Student: The target is an acetyltransferase (GNAT) domain from Actinomycetes.

Target sequence: MDNELERAVAGYPATSVDLLAGLSDSERAELVELRDAVYPPAADAEWSGADMEWAAARWRVGIWAAEDELVCHAGLLVRTGRFDDAEVTIAGVGGVKTHPDHRGRGYGALAMRAAQEFFRSRGDIDFALLVCDPPLLGYYAALGWQEFEGRLSVTQFGKRSKFDFSRVMVLPIGGPAPVGGMLDLAGPPW

Starting minibinder: MEELKEDLSFLPNGEEVYNEIMEAIKDVTDPKEILEIVKGTLEKFGISDIIILIIVQKVAKKLAK

Predicted complex (target, then binder):
């Protein structure tokens, strides 16, 4: 037990879940460097989602391959929405980024597992939701997510609208995740 | 170690967990023993292995300073 604990504490990859508001200046700089590696400025200017309003995360998952080497990051949030006519507590995962030089090493899966257990440990979350482009459906399905094929409503610049920008996936947390019906995020998507 | 309270605040009984840890370590100076108590207390409250590792890593970084 001592040896396993000491190796886990000293070893990499290292995982953390943190409030974004509490990050230091150096931690924010690490995130900027990762974002710029994943989304170079020229490619970012062509992204069609740039015209949409996206929700801000409250927490992040960070994965470090070495001291000061942030290689994977995801934003986390919790939102009260509605499923059909019932109030639901929805956890969000968004902005999943893995450094291009470190892809294929399982860091994204580790980040998603940490997010899932963080949501479960809170005790108040019904299910989790993310949105993704079609090529990523298989990736998230392998992690246990299912596609939501119902109607998703969001807010865009103060107005309620149908979300049809990309695909929607859900994961059960404290209760079942809906795969159809009418789901309202009661705010911007993530 | 006061930062630990915030680190546990996402748990529904996070203050209870924090108080139990702080009482158990109040006379303990060995960092390894502190980490074992933190881990054991989190296990007692049914917290998952990955969350335990995250919290233990945060405590270890605090103790290294």
């Amino acid at each position: 037990m001592d040896n396993e604990l000491e190796r886990a504490v000293a070893g990499y990859p290292a995982t953390s879940v943190d409030l974004l508001a509490g990050l230091s200046d150096s931690e924010r700089a690490e995130l900027v460097e990762l974002r710029d590696a994943v989304y170079p400025p020229a490619a970012d200017a062509e992204w069609s989602g740039a015209d949409m309003e996206w929700a801000a995360a409250r927490w992040r998952v960070g994965i470090w391959a070495a001291e000061d080497e942030l290689v994977c990051h995801a934003g986390l949030l919790v939102r009260t929405g509605r499923f059909d006519d019932a109030e639901v507590t929805i956890a969000g995962v968004g902005g999943v980024k893995t450094h291009p030089d470190h892809r294929g090493r399982g860091y994204g899966a580790l980040a998603m597992r940490a997010a899932q257990e963080f949501f479960r440990s809170r005790g108040d979350i019904d299910f989790a939701l993310l949105v993704c482009d079609p090529p990523l459906l298989g990736y998230y399905a392998a992690l246990g997510w299912q596609e939501f094929e119902g109607r998703l409503s969001v807010t865009q610049f103060g107005k309620r609208s149908k979300f049809d920008f990309s695909r929607v996936m859900v994961l059960p947390i404290g209760g079942p995740a809906p795969v159809g019906g009418m789901l309202d995020l009661a705010g911007p998507p993530w | 170690m006061e930062e630990l309270k915030e680190d546990l605040s996402f748990l529904p009984n996070g203050e209870e967990v924090y108080n139990e840890i702080m009482e158990a370590i109040k006379d303990v100076t060995d960092p390894k023993e502190i980490l074992e108590i933190v881990k054991g207390t989190l296990e007692k409250f049914g917290i998952s292995d990955i969350i335990i590792l995250i919290i233990v890593q945060k405590v270890a970084k605090k103790l290294a300073k």

Tutor: All structures and effects on binding here are computed predictions, not measurements.

Student: Does the binder candidate L35→S + I54→L show enhanced affinity over the starting design?

Tutor: No, predicted affinity is greatly diminished. In the starting binder, L35 on helix 3 grazes target L5, while I54 on helix 4 rests against target strand residues T15 and S16. The candidate cannot be placed reliably, so contacts cannot tell us whether serine's polarity or leucine's different branching is responsible.

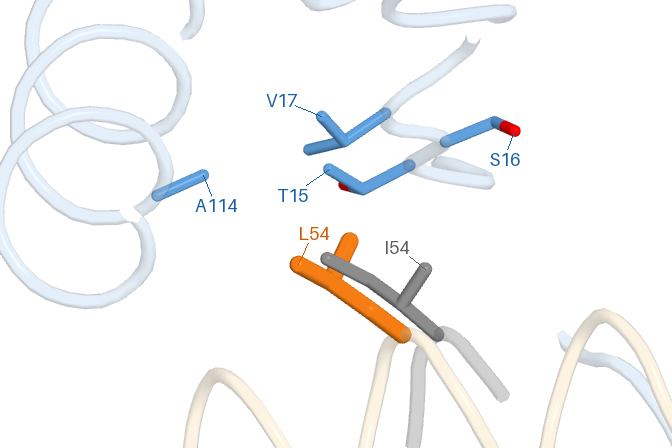
I54→L is shown with the old side chain gray, the new one orange, and target T15, S16, V17 and A114 blue. Here and below, any dashes link polar atoms that lie close in one sampled model; the text goes by what most predictions agree on, which may be fewer bonds.

Student: Quick check on L11→F + L35→A: gain, loss, or wash?

Tutor: A large predicted loss. Binder loop residue L11 normally lies against target S121. Phenylalanine may crowd that spot, and alanine offers less surface to target L5, but without a dependable pose these are guesses.

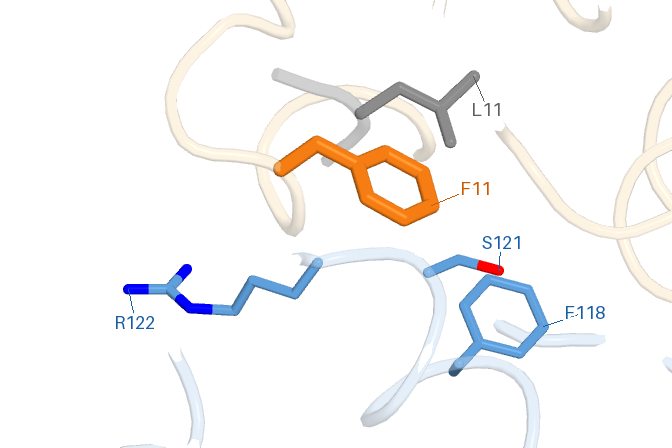
L11→F is shown with target F118, S121 and R122.

Student: Would K58→Y + A60→V tighten or loosen the grip?

Tutor: Loosen it sharply, as modelled, leaving no trustworthy pose. Binder K58 hydrogen-bonds to target S16 and the V17 backbone, and forms a salt bridge with D18. Tyrosine lacks the charge for that bridge, though enlarging binder A60, which skims target V9, could also matter.

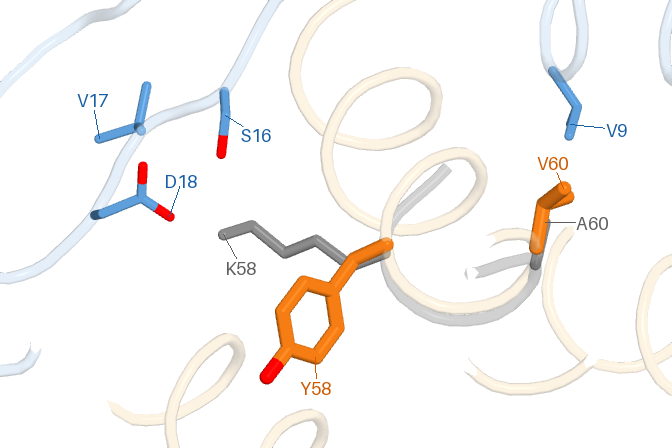
K58→Y + A60→V is overlaid on the earlier pose, beside target V9, S16, V17 and D18.

Student: True or false: L11→M + K32→S would outperform the working design, still our starting sequence.

Tutor: False, it is expected to underperform badly. Methionine meets target S121 just as leucine does, and neither lysine nor serine at binder position 32 holds a lasting contact. The contacts don't explain this drop.

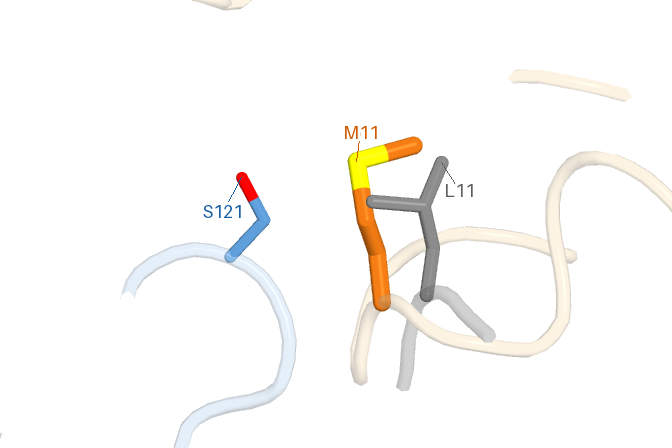
L11→M is shown with target S121.

Student: Does E6→G + S9→D compromise binding?

Tutor: No, predicted binding roughly matches the working design, which stays. On binder helix 1, glycine gives up E6's faint touch on target L19, and position 9 has no stable contact before or after. Both original side chains seem to contribute little.

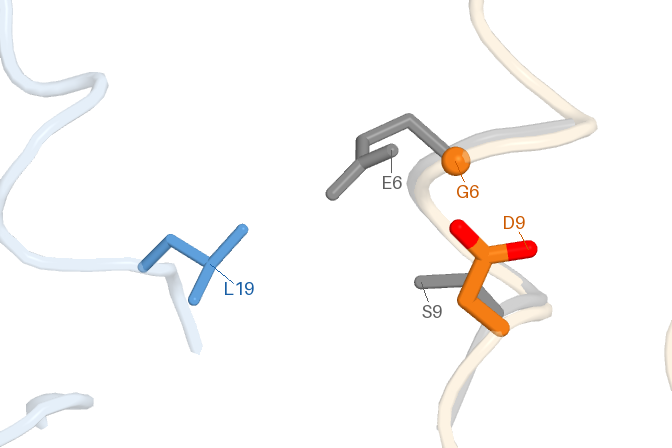
E6→G + S9→D is shown with target L19.

Student: Suppose we introduce P12→I + L35→Y. What happens to binding?

Tutor: Predicted binding decreases. Binder P12 leans on target R122, whereas I12 makes a backbone-to-backbone hydrogen bond with target S121 and touches G123. Binder Y35 settles against target L5. However, binder F10 loses target R122 and binder L11 loses its packing on S121, so the new contacts come with a trade.

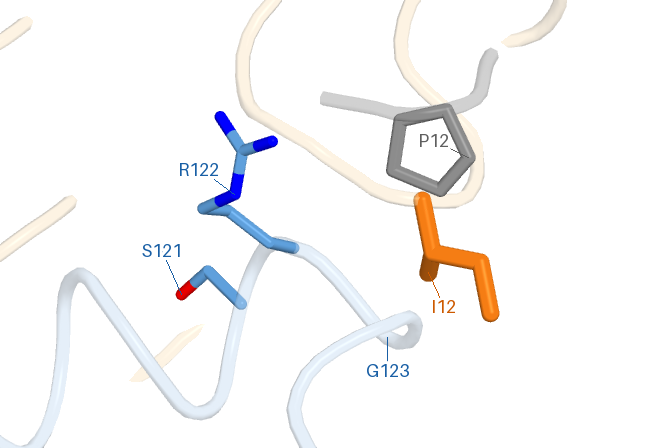
P12→I is shown with target S121, R122 and G123.

Student: Does F10→Y + Q57→Y enhance affinity?

Tutor: No, computed affinity is much diminished, with no credible pose. Binder F10 nestles against target F118, S121 and R122, while binder Q57 brushes target V9, A14 and T15. Burying a hydroxyl at position 10 could be costly, as could fitting a ring at 57.

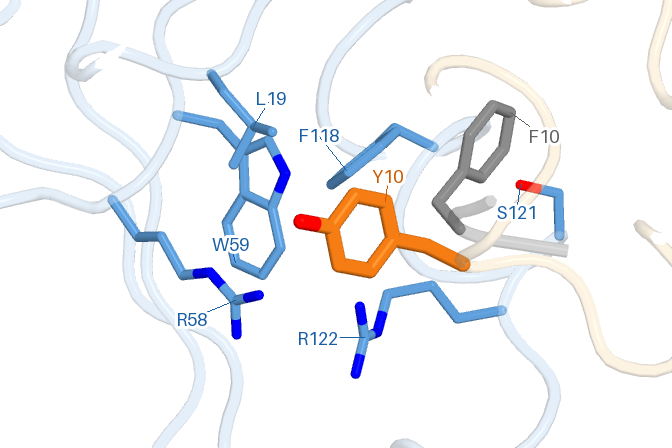
F10→Y is overlaid on the earlier pose, among target L19, R58, W59, F118, S121 and R122.

Student: Is E6→F + S48→H a gain, a loss, or a wash?

Tutor: A heavy loss in the prediction. Binder F6 makes fuller contact with target L19. Binder H48 still touches target E117 but lacks serine's hydrogen bond to it. A small hydroxyl may suit that carboxylate better, though neither replacement is isolated.

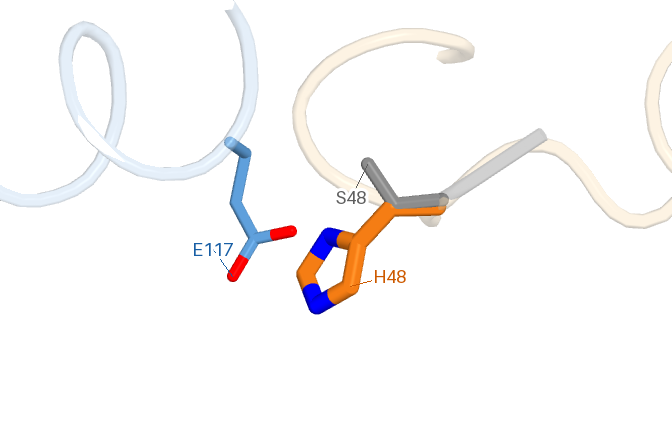
S48→H is shown with target E117.

Student: Would K58→F + A60→L tighten or loosen the hold?

Tutor: The modelled hold loosens greatly, and the pose is uncertain. Phenylalanine cannot reproduce lysine's polar bonds to target S16, V17 and D18. That echoes the tyrosine result, but both candidates also enlarge binder A60 near target V9, so the blame remains unsettled.

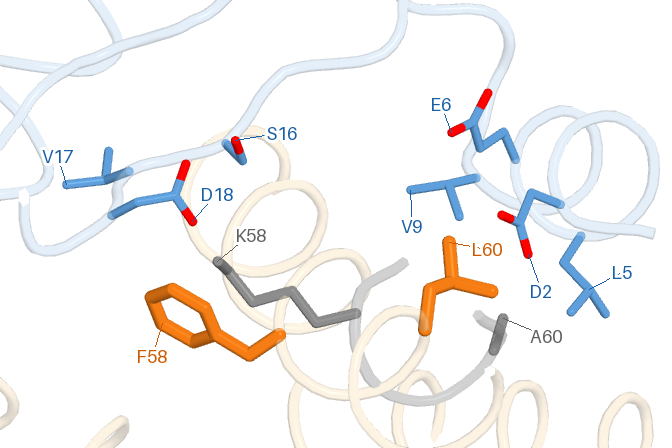
K58→F + A60→L is shown with target D2, L5, E6, V9, S16, V17 and D18.

Student: True or false: P12→K + V56→L would outperform the working design.

Tutor: True, it is predicted to bind better, and it becomes the working design. Binder K12 exchanges proline's contact with target R122 for a backbone-to-backbone hydrogen bond with S121 and packing against G123. Binder L56 loses valine's slight touch on target V9, and binder F10 and L11 ease off target R122 and S121, respectively. The loop contacts shift just as with P12→I, so the new bond alone cannot explain the gain. Lysine may suit a solvent-facing loop better, or the accompanying replacements may make the difference.

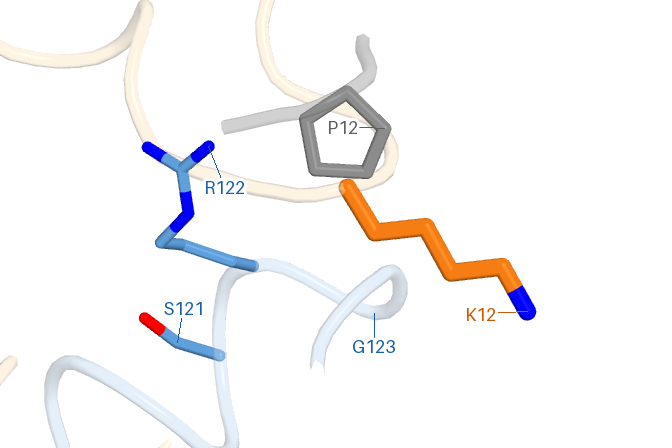
P12→K is shown with target S121, R122 and G123.

Student: Does E6→Y + I51→R compromise binding relative to this new working design?

Tutor: Yes, severely, according to the prediction, and no reliable pose emerges. Binder E6 only grazes target L19, but binder I51 sits against target E117 and F118. Although arginine might pair with glutamate, its long, charged side chain probably fits poorly where isoleucine covers an aromatic ring. Tyrosine could contribute too.

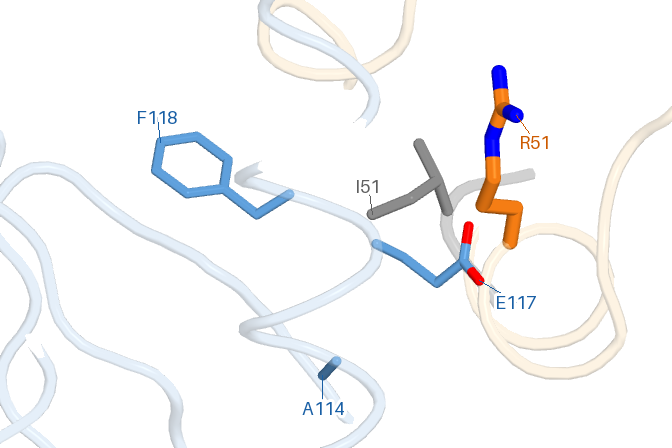
I51→R is shown with target A114, E117 and F118.

Student: What happens to binding with L35→H + I54→V?

Tutor: It is expected to decrease. In the working design, L35 now lies against target M1 and L5, and the more polar histidine keeps neither contact. Binder V54 retains target T15 and S16 and adds V17. Elsewhere, binder D49 gains a salt bridge with target R113, while binder K58 loses its hydrogen bond to target S16. The losses plausibly outweigh the additions.

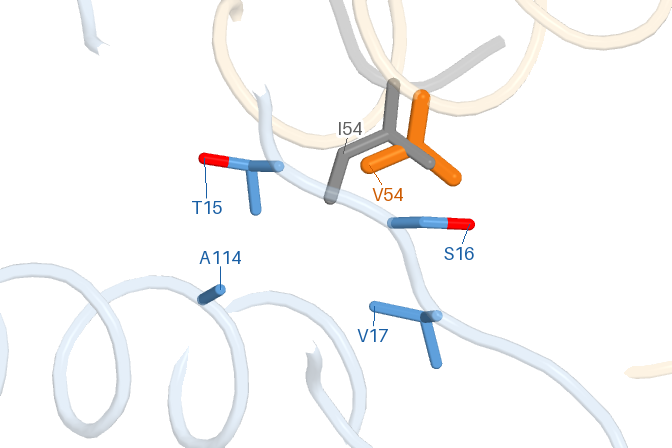
I54→V is shown with target T15, S16, V17 and A114.

Student: Does I50→V + I54→M show enhanced affinity?

Tutor: No, predicted affinity falls steeply. Shortening binder I50 keeps target A114 but gives up E117. Binder M54 reaches target V17 and A114 as well as T15 and S16. Binder L53 also meets target Y12, and binder Q57 hydrogen-bonds to target T15's backbone. These contacts don't readily explain the fall, although isoleucine's particular shape may matter.

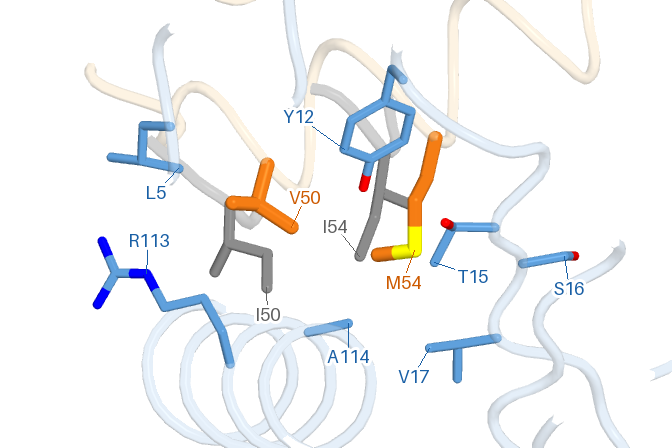
I50→V + I54→M is shown with target L5, Y12, T15, S16, V17, R113 and A114.

Student: And F10→M + L11→M: gain, loss, or wash?

Tutor: A large computed loss. Binder M10 keeps target F118, adds W59 and makes a backbone hydrogen bond to R122, while binder M11 sits more fully against target S121. Binder K12 gains a backbone bond with target R122, and binder I50 and L53 reach target Y12. The added contacts leave the loss unexplained; perhaps flexible methionines cost more to hold in place.

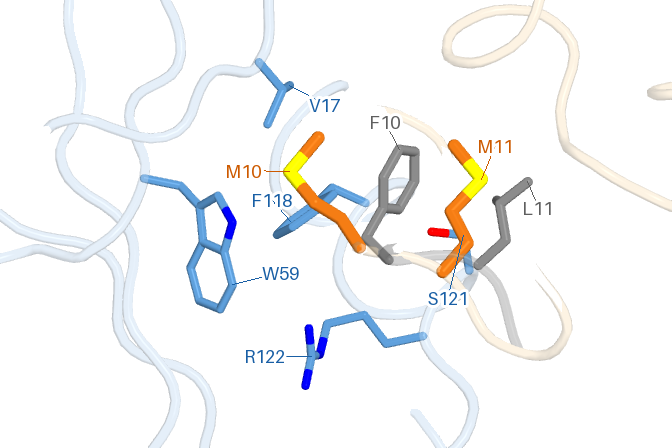
F10→M + L11→M is shown with target V17, W59, F118, S121 and R122.

Student: Would D7→F + K32→F tighten or loosen the grip?

Tutor: Tighten it, by prediction, and both replacements are kept. Binder D7 has no lasting contact, whereas F7 lies against target V17 and F118. Binder position 32 moves from target M1 and L5 to E4 and L5. Binder F10 also gains target W59, V78 and R122, although binder I50 loses target E117 and binder K58 loses its bond to target S16. The rings probably cover nonpolar surface in separate patches, but neither can take sole credit.

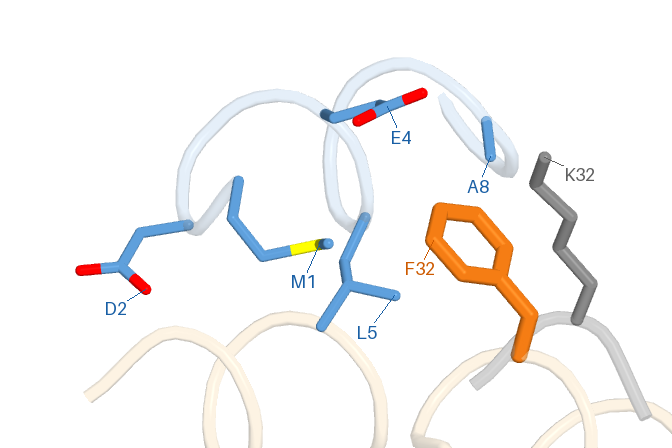
K32→F is shown with target M1, D2, E4, L5 and A8.

Student: Which design is best overall?

Tutor: The one carrying D7→F + P12→K + K32→F + V56→L. It has a confidently modelled interface and is predicted to bind far better than the start.

Its sequence: MEELKEFLSFLKNGEEVYNEIMEAIKDVTDPFEILEIVKGTLEKFGISDIIILIILQKVAKKLAK

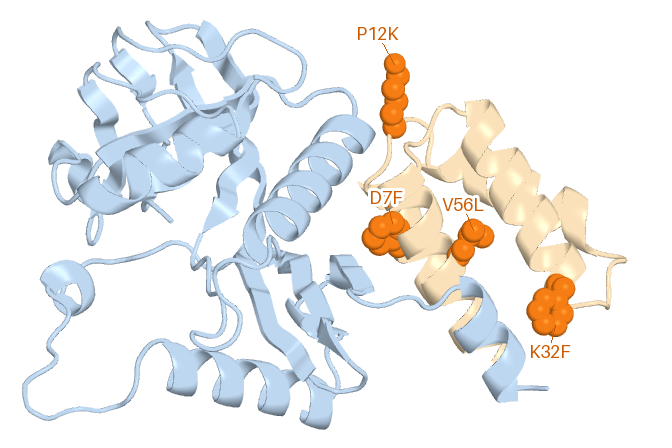
The final complex is shown with the target pale blue, the binder pale orange, and side chains that differ from the start as orange spheres.

Student: What does this target want from a binder?

Tutor: The predictions favor nonpolar cover around target F118, supplied by phenylalanines at binder positions 7 and 10 and isoleucine at 51. They also favor a hydrophobic cluster around target L5, including binder F32, L35, A60 and L63. Along the target strand from T15 to D18, they favor binder I54 for packing and K58 for charge and hydrogen bonding. Binder S48 and I50 sit against the target helix from R113 to E117, while L11 and the K12 backbone meet target S121.

Since every replacement comes paired, the cautions are tentative. The predictions disfavor candidates with aromatics at binder position 58 alongside bulk at 60, arginine at 51, histidine at 48, or any of the replacements tried at F10, L11, L35 and I54, even when new contacts appear.